# Antibody Fv edits against a stress-response A/B barrel protein

The target is a stress-response A/B barrel domain-containing protein from Betaproteobacteria.

Target sequence: MFVHLVLIRLKTGITRADPRVPAWEAKFAALKHECAGIVRFECGWNVTDRPIAYDFGIDMAFATHADLVAYGPHPAHQEVVALLREIAEWVICDYEAPDA

Starting Fv, numbered sequentially along each chain: VH: DVQLQESGPSLVKPSQTLSLTCSVTGDSITRRPWSWIRKFPGNRLEYMGYVAFDGEIGYNPSLKSRISITRDTSKNQYYLDLNSVTTEDTATYYCANGALQYWGQGTLVTVSA VL: DIVLTQSPATLSVTPGNSVSLSCRASQSNLASSHWYQQKSHESPRLLIKFNNILESGIPSRFSGSGSGTDFTLSINSVETEDFGMYFCQQRIGTTVTFGGGTKLEIK

This is the structural model for those sequences.
């Protein structure tokens, strides 16, 4: 399987009270219903107080490399990214792992 | 190509359980979420609920006490059970994928004494 | 809860003319509108996804536009096979809502 890890940090001055944050969360949750090939779909808000900690983590996985590649340009994903760009910065790590 | 087909009874008596099967070909039901939708007389569409790739279930709140969606991955099928039906549940029932791109042809279910 | 109000309920048109169908959301949650056609005795057919993306195999005379609370399906030069019901749809998280529909009929 192909793991897609994303670490998200809200921009300075943006908190979870900003209405774009729950709007983004809803668009992200919709991806589970709109994209093919997903075999893991987990996420959550940071619960620690460390200088290097990001604010939100995404742990997704795809059955095939082609599914991961198709996810990038998928219209639902592009809408998620467009909204995320207004409120946050993020980093990605994509790697192959043994099937569960 | 993904194809879906509904099957089940066309007539159900009030107070009984309406039970439908969706048979999926051209893809594994573990690769996508799958949904049930119904169309009432008068052309009103209602989303009923889904089963996700991991088996997670979600229901329309208006139906939550009466609806059950299940799947059998070995048969590549998923199911709708709607309990305690009334004549208000008379509709054409559709299965579809989560993105609502691929639809079955629909099955009319009439609830009548 | 989002309510999608489609107008008009019925639209009569002479083939060859162009039409616009309206879908209004009761509030904006930055949700996109999707559009479906349903002819008599057929299943819903996806036409437009994510406001303005034409589904594969759908004629280019169909187009979509809008954002916020106001969304439009346009049919340039209506053909006889286009008559039927048209529905808008939105998803917010796991919630899916359909509009009440517009019937497109021959004038």
């Amino acid at each position: 399987m192909f793991v897609h890890l994303v670490l998200i940090r809200l921009k300075t001055g943006i908190t979870r009270a900003d209405p774009r944050v729950p709007a983004w969360e809803a668009k992200f949750a919709a991806l589970k219903h709109e994209c093919a090939g997903i075999v893991r779909f987990e996420c959550g808000w940071n619960v620690t107080d460390r200088p290097i900690a990001y604010d939100f983590g995404i742990d997704m996985a795809f059955a095939t490399h082609a599914d991961l590649v198709a996810y990038g340009p998928h219209p639902a994903h592009q809408e998620v990214v467009a909204l995320l760009r207004e409120i946050a910065e993020w980093v990605i790590c994509d790697y192959e792992a043994p099937d569960a | 190509d993904v194809q879906l087909q509904e099957s089940g009874p066309s007539l159900v008596k009030p107070s009984q359980t309406l039970s439908l099967t969706c048979s999926v070909t051209g893809d594994s039901i573990t690769r996508r979420p799958w949904s049930w939708i119904r169309k009432f007389p008068g052309n009103r569409l209602e989303y009923m609920g889904y089963v996700a790739f991991d088996g997670e279930i979600g229901y329309n709140p208006s139906l939550k006490s009466r609806i059950s969606i299940t799947r059998d991955t070995s048969k590549n099928q998923y199911y709708l059970d709607l309990n305690s039906v009334t004549t208000e549940d008379t509709a054409t029932y559709y299965c579809a994928n989560g993105a609502l791109q691929y639809w079955g042809q629909g099955t009319l279910v009439t609830v009548s004494a | 809860d989002i309510v999608l109000t489609q107008s008009p309920a019925t639209l009569s048109v002479t083939p060859g003319n162009s039409v616009s169908l309206s879908c209004r959301a009761s509030q904006s949650n930055l949700a996109s509108s999707h559009w479906y056609q349903q002819k008599s005795h057929e299943s819903p057919r996806l036409l437009i996804k994510f406001n303005n993306i034409l589904e594969s195999g759908i004629p280019s005379r169909f187009s979509g536009s809008g954002s916020g609370t106001d969304f439009t399906l346009s049919i340039n030069s209506v053909e006889t096979e286009d008559f039927g019901m048209y529905f808008c749809q939105q998803r917010i998280g796991t919630t899916v809502t359909f509009g009440g529909g517009t019937k497109l009929e021959i004038k």

All structures and binding changes here are computational predictions, and none is measured.

## 1. Heavy A52Y / light S32R

Think of heavy A52Y / light S32R as a large downgrade to predicted binding. In the parent sequence, heavy Ala52 in CDR-H2 grazes target Lys32, and light Ser32 in CDR-L1 hydrogen-bonds to target Glu79. The mutant cannot be placed reliably on the target. Both edits add considerable bulk, so crowding is plausible, but neither can be singled out.

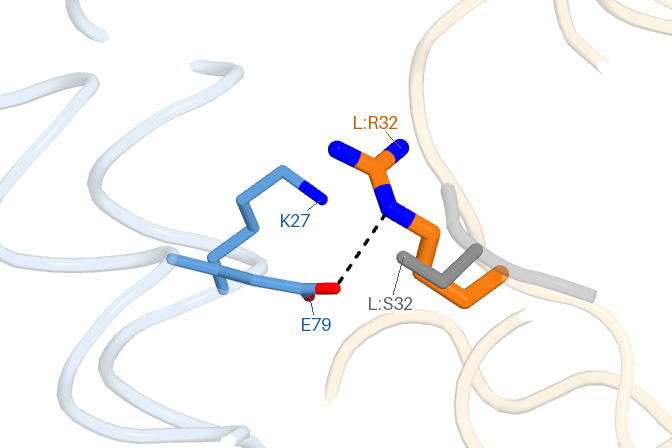
Light S32R with target Lys27 and Glu79; in close-ups the old side chain is gray, the new one orange and target residues blue. Dashes in these pictures mark polar contacts in a single prediction; the text goes by what most predictions agree on, which may be fewer bonds.

## 2. Heavy Q101S

Binding is modelled for heavy Q101S, which neither helps nor hurts appreciably. This CDR-H3 position makes no consistent contact with the target as either glutamine or serine, which probably explains the tolerance. The parent sequence stays.

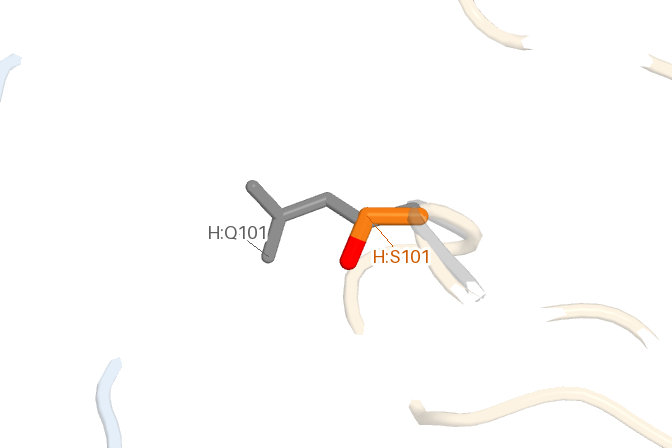
Heavy Q101S, with no target residue close enough to draw.

## 3. Heavy F53I

Quick pass on heavy F53I: it seems to hurt predicted binding badly. Heavy Phe53 in CDR-H2 lies against target Lys32, loop residue Ile38 and strand residues Val39, Arg40 and Phe41. With isoleucine, no dependable complex emerges. Hydrophobicity alone appears insufficient, as a shorter, branched side chain cannot supply the ring's broad, flat surface.

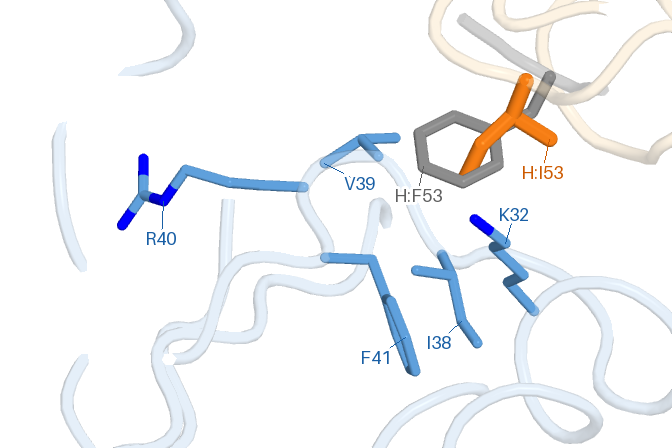
Heavy F53I with target Lys32, Ile38, Val39, Arg40 and Phe41.

## 4. Heavy E56D

Consider heavy E56D. Relative to the parent sequence, predicted affinity is about unchanged. Both glutamate and the shorter aspartate form a salt bridge from CDR-H2 to target Lys32, whose flexible side chain can presumably absorb the difference in reach. The edit is not kept.

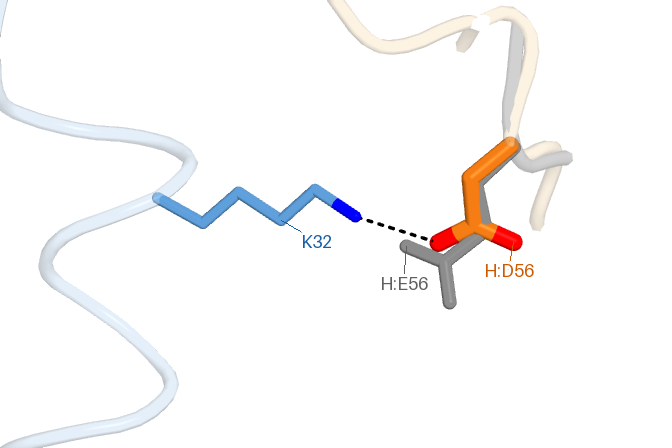
Heavy E56D with target Lys32.

## 5. Heavy D54E/A99V

Carrying heavy D54E/A99V, the binder is predicted to hold the target far more weakly than the parent sequence does. Heavy Asp54 originally forms a salt bridge with target Lys32, while heavy Ala99 in CDR-H3 makes a main-chain hydrogen bond with the backbone of target His33. The mutant's binding mode is uncertain. A branched valine could obstruct that close approach, or the longer acid could fit poorly; the pairing leaves the cause open.

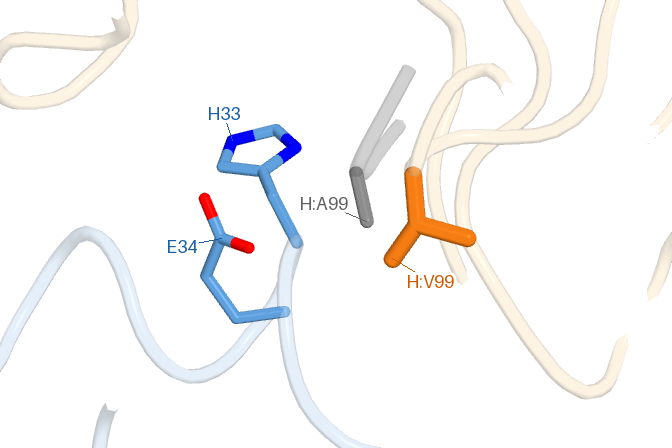
Heavy A99V with target His33 and Glu34.

## 6. Heavy G98Y

Think of heavy G98Y as a severe downgrade to modelled binding. Heavy Gly98 in CDR-H3 only brushes target His33, and the tyrosine mutant yields no trustworthy arrangement. There may be no room for a ring here, or the loop may need a backbone conformation that favors glycine.

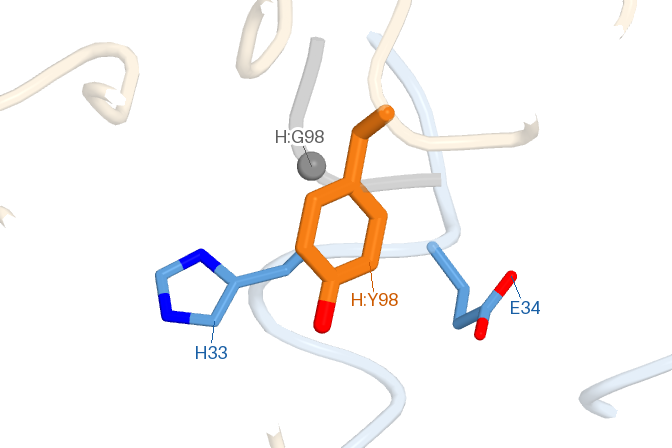
Heavy G98Y with target His33 and Glu34.

## 7. Heavy F53D

Binding is computed for heavy F53D, which hurts it greatly. Aspartate hydrogen-bonds to the backbone of target Ile38 but gives up the ring's packing against target Lys32 and the stretch from Ile38 to Phe41. Light Leu30 gains contact with target Ala23. Neither addition appears to compensate, which, together with the isoleucine result, suggests that this site needs a broad nonpolar face.

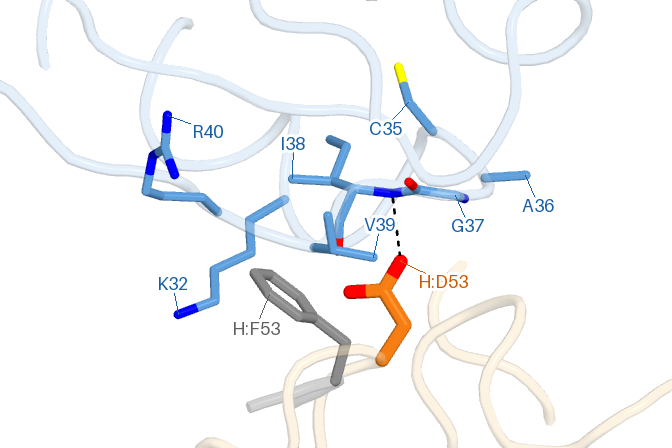
Heavy F53D with target Lys32 and Cys35 through Arg40.

## 8. Heavy R31S

Quick pass on heavy R31S: it seems neutral for predicted binding. Heavy Arg31 in CDR-H1 has a salt bridge to target Asp67 and a backbone hydrogen bond to target Gly37. Serine retains only a faint touch on Gly37. The lost bonds evidently add little net benefit, perhaps because water competes for them. Arginine remains in the parent sequence.

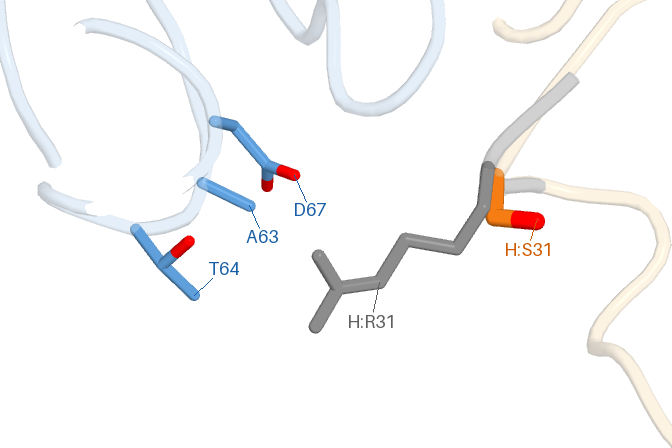
Heavy R31S with target Ala63, Thr64 and Asp67.

## 9. Light F50L

Consider light F50L. Relative to the parent sequence, predicted affinity is sharply lowered. Light Phe50 in CDR-L2 rests against Pro75 and Ala76 on a target helix. Leucine keeps both partners and adds target Glu79, while light Leu30 picks up target Ala23. The contacts do not explain the drop, though a flat ring may suit the proline surface better than a branched side chain.

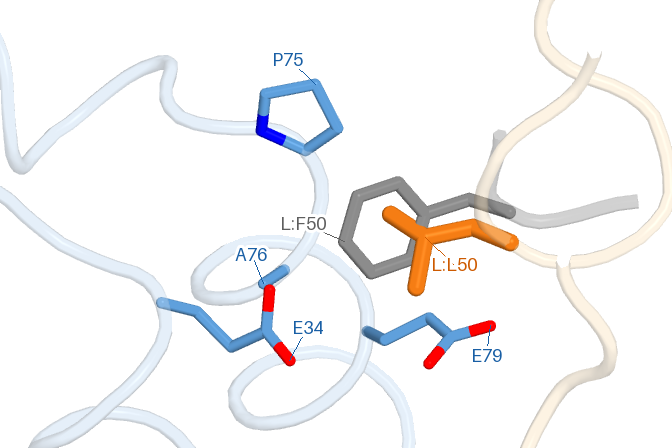
Light F50L with target Glu34, Pro75, Ala76 and Glu79.

## 10. Heavy F53I / light A31Y

Carrying heavy F53I / light A31Y, the binder forms a much weaker predicted interaction than the parent sequence. The heavy edit again removes the ring beside the target strand, and the light edit puts tyrosine where a CDR-L1 alanine skims target Lys27. No reliable placement results. Heavy F53I has this effect alone, so the tyrosine offers no rescue, and its own influence is unknown.

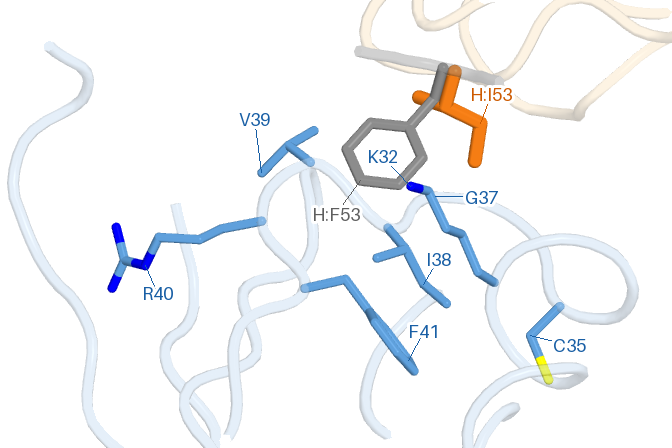
Heavy F53I with target Lys32, Cys35 and Gly37 through Phe41.

## 11. Heavy E56W

Think of heavy E56W as a major downgrade to expected binding. Tryptophan removes the charge that pairs with target Lys32 and adds a large ring, leaving the complex poorly defined. Since aspartate is tolerated, the position seems to prefer an acid, although lost charge and added bulk cannot be separated.

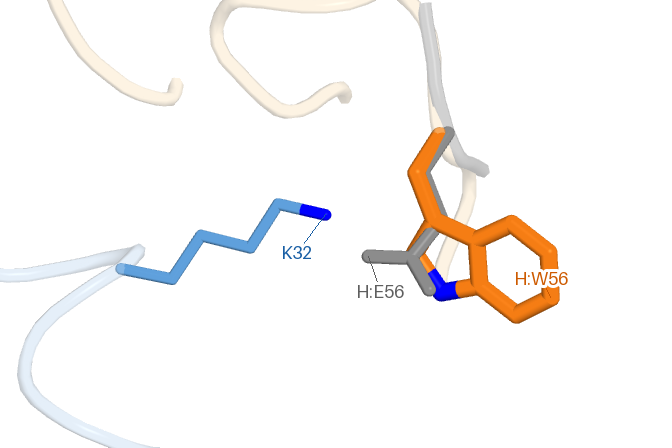
Heavy E56W laid onto the parent's pose, with target Lys32.

## 12. Heavy I57T / light G93A

Binding is modelled for heavy I57T / light G93A, which helps it. Heavy position 57 in CDR-H2 has no lasting target contact before or after. In CDR-L3, light Gly93 only grazes target Ala26, Ala30 and His33, whereas alanine settles against Ala26. A methyl group suits this alanine-rich helix face and may also steady the loop, but the gain cannot be assigned to either edit alone. Both enter the parent sequence.

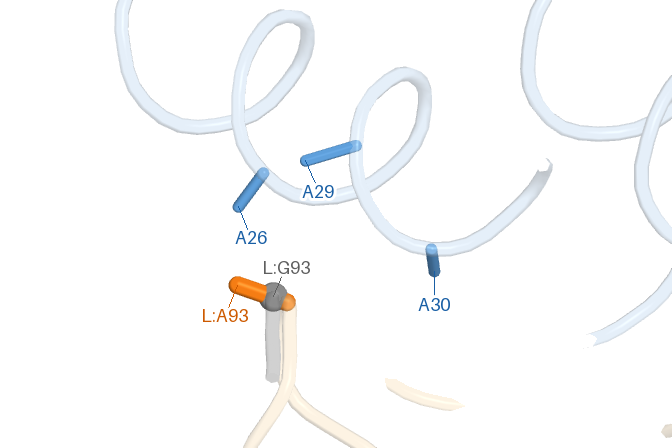
Light G93A with target Ala26, Ala29 and Ala30.

## 13. Light S32A

Quick pass on light S32A: it seems to hurt predicted binding. Removing the hydroxyl removes the hydrogen bond to target Glu79, which alanine merely brushes. Light Leu30 also loses its contact with target Leu83. A small hydrogen-bond donor here probably both satisfies the carboxylate and helps hold CDR-L1 against the helix, so serine stays.

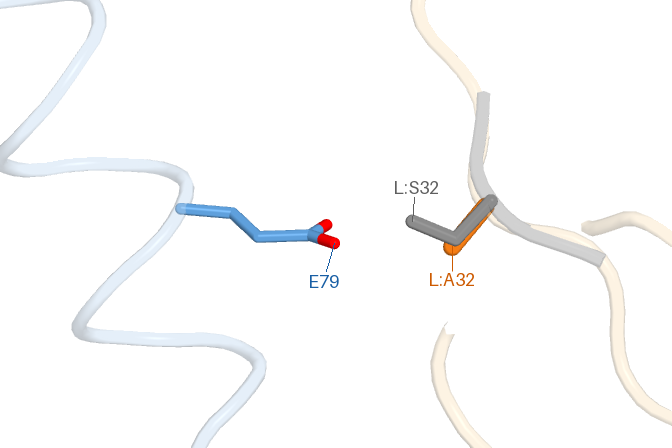
Light S32A with target Glu79.

## 14. Light R91H

Consider light R91H. Relative to the parent sequence, predicted affinity is greatly lowered. Light Arg91 in CDR-L3 runs along target Ala30 and His33 and forms a salt bridge with target Glu34. With histidine, the binder finds no convincing position. Histidine is shorter and mostly uncharged, so lost reach, packing and charge may all contribute.

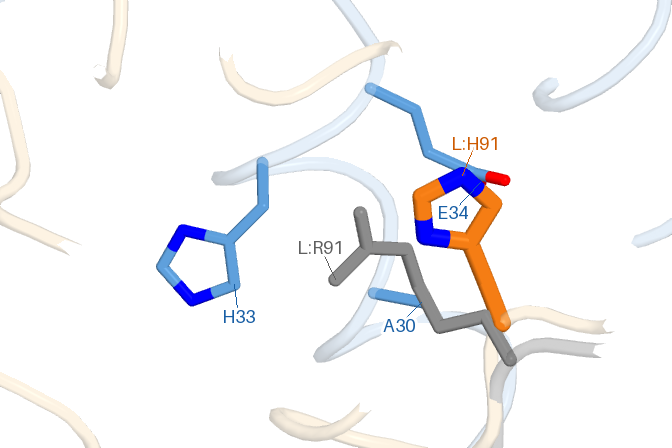
Light R91H with target Ala30, His33 and Glu34.

## 15. Heavy F53I

Carrying heavy F53I, now alongside heavy I57T / light G93A, the binder is predicted to interact far more weakly than the parent sequence. This time the contacts can be read. Isoleucine reaches target Ile38 and Val39 but not Lys32, Arg40 or Phe41, and neighboring heavy Asp54 loses its salt bridge to target Lys32. This supports the inference that the ring covers a surface isoleucine cannot span.

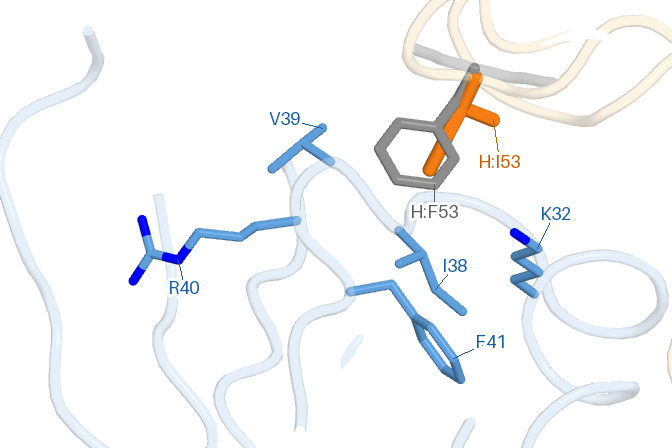
Heavy F53I with target Lys32, Ile38, Val39, Arg40 and Phe41.

## 16. Heavy P33I

Think of heavy P33I as an upgrade to predicted binding. Proline at this CDR-H1 position touches only target His33, while isoleucine lies against both His33 and Lys32. Light Arg91 also gains a hydrogen bond to target His33. In exchange, heavy Phe53 loses target Arg40 and Phe41, and heavy Asp54 loses its salt bridge to target Lys32.

Closer packing against the helix seems to outweigh these losses. By the same reasoning, the isoleucine at heavy position 53 probably suffers more from missing target Lys32 than from missing Arg40 and Phe41. Heavy P33I joins the parent sequence.

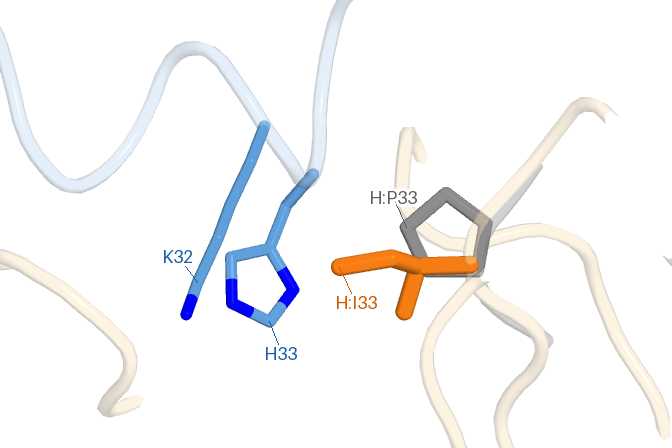
Heavy P33I with target Lys32 and His33.

## 17. Light T94D

Binding is computed for light T94D, which helps it. Threonine in CDR-L3 simply rests against target His33. Aspartate hydrogen-bonds to that histidine and forms a salt bridge with target Lys32, so a short acid appears well matched to this pair of neighbors. Light Arg91 loses its salt bridge to target Glu34, suggesting that the arginine's value extends beyond that pairing. Light T94D is carried forward.

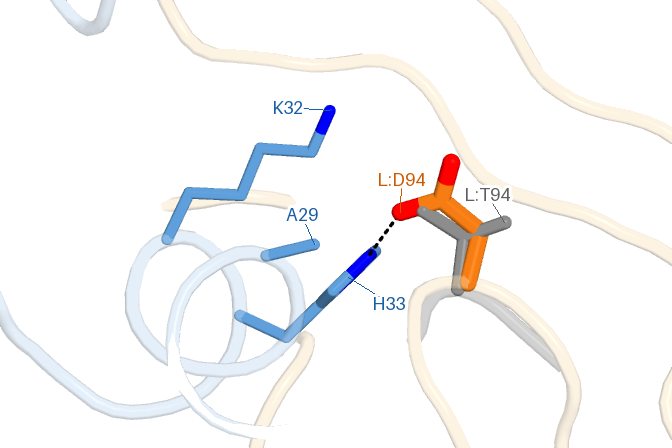
Light T94D with target Ala29, Lys32 and His33.

## 18. Heavy R32F/Y50K

Quick pass on heavy R32F/Y50K: it seems to hurt predicted binding substantially. Heavy position 32 in CDR-H1 contacts target Ala36 as either arginine or phenylalanine. In CDR-H2, lysine keeps heavy Tyr50's contact with target His33 but brings a positive charge close to target Lys32. Light Arg91 regains its salt bridge to target Glu34, and light Leu30 loses target Ala23. Charge repulsion is a plausible cause, though neither edit is tested alone and neither is kept.

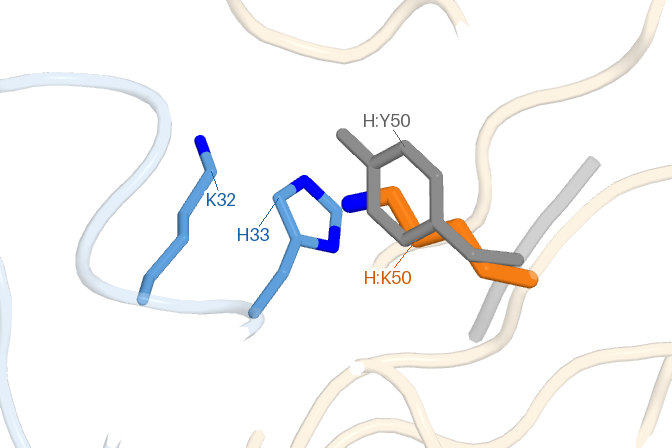
Heavy Y50K with target Lys32 and His33.

## The resulting design

The best design is mutant 17, carrying heavy P33I/I57T and light G93A/T94D. Its predicted binding is far better than that of the starting Fv, and its interface is modelled with confidence.

Final sequence: VH: DVQLQESGPSLVKPSQTLSLTCSVTGDSITRRIWSWIRKFPGNRLEYMGYVAFDGETGYNPSLKSRISITRDTSKNQYYLDLNSVTTEDTATYYCANGALQYWGQGTLVTVSA VL: DIVLTQSPATLSVTPGNSVSLSCRASQSNLASSHWYQQKSHESPRLLIKFNNILESGIPSRFSGSGSGTDFTLSINSVETEDFGMYFCQQRIADTVTFGGGTKLEIK

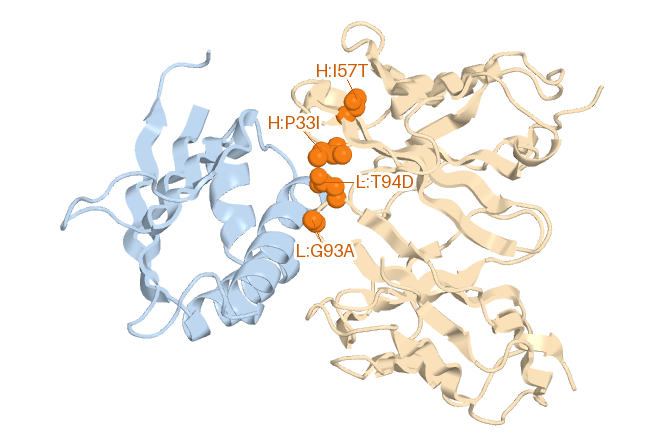
The whole final complex, with the target pale blue, the binder pale orange and side chains that differ from the start as orange spheres.

## What the target wants

The predictions favor a binder centered on target Lys32 and His33. They prefer isoleucine to proline at heavy 33 for packing against both, aspartate at light 94 for polar bonds to both, and an acid of either length at heavy 56. Heavy Phe53 spans target Lys32, Ile38 and Val39, while light Arg91 lies along target Ala30 and His33. Heavy Tyr50 and the backbone of heavy Ala99 also meet His33, though both are edited only in pairs.

Further out, the predictions favor phenylalanine at light 50 against target Pro75 and Ala76, and serine at light 32 for target Glu79. Alanine at light 93 fits against target Ala26, with its benefit seen only alongside heavy I57T. Heavy positions 31 and 101 tolerate serine.

The predictions argue against trading either phenylalanine for an aliphatic side chain, shortening light Arg91 to histidine, or placing large rings at heavy 56 or 98. Less certainly, they discourage positive charge beside target Lys32. Salt bridges alone are a poor guide, since those from heavy Arg31, heavy Asp54 and light Arg91 can each disappear without a net loss in predicted binding.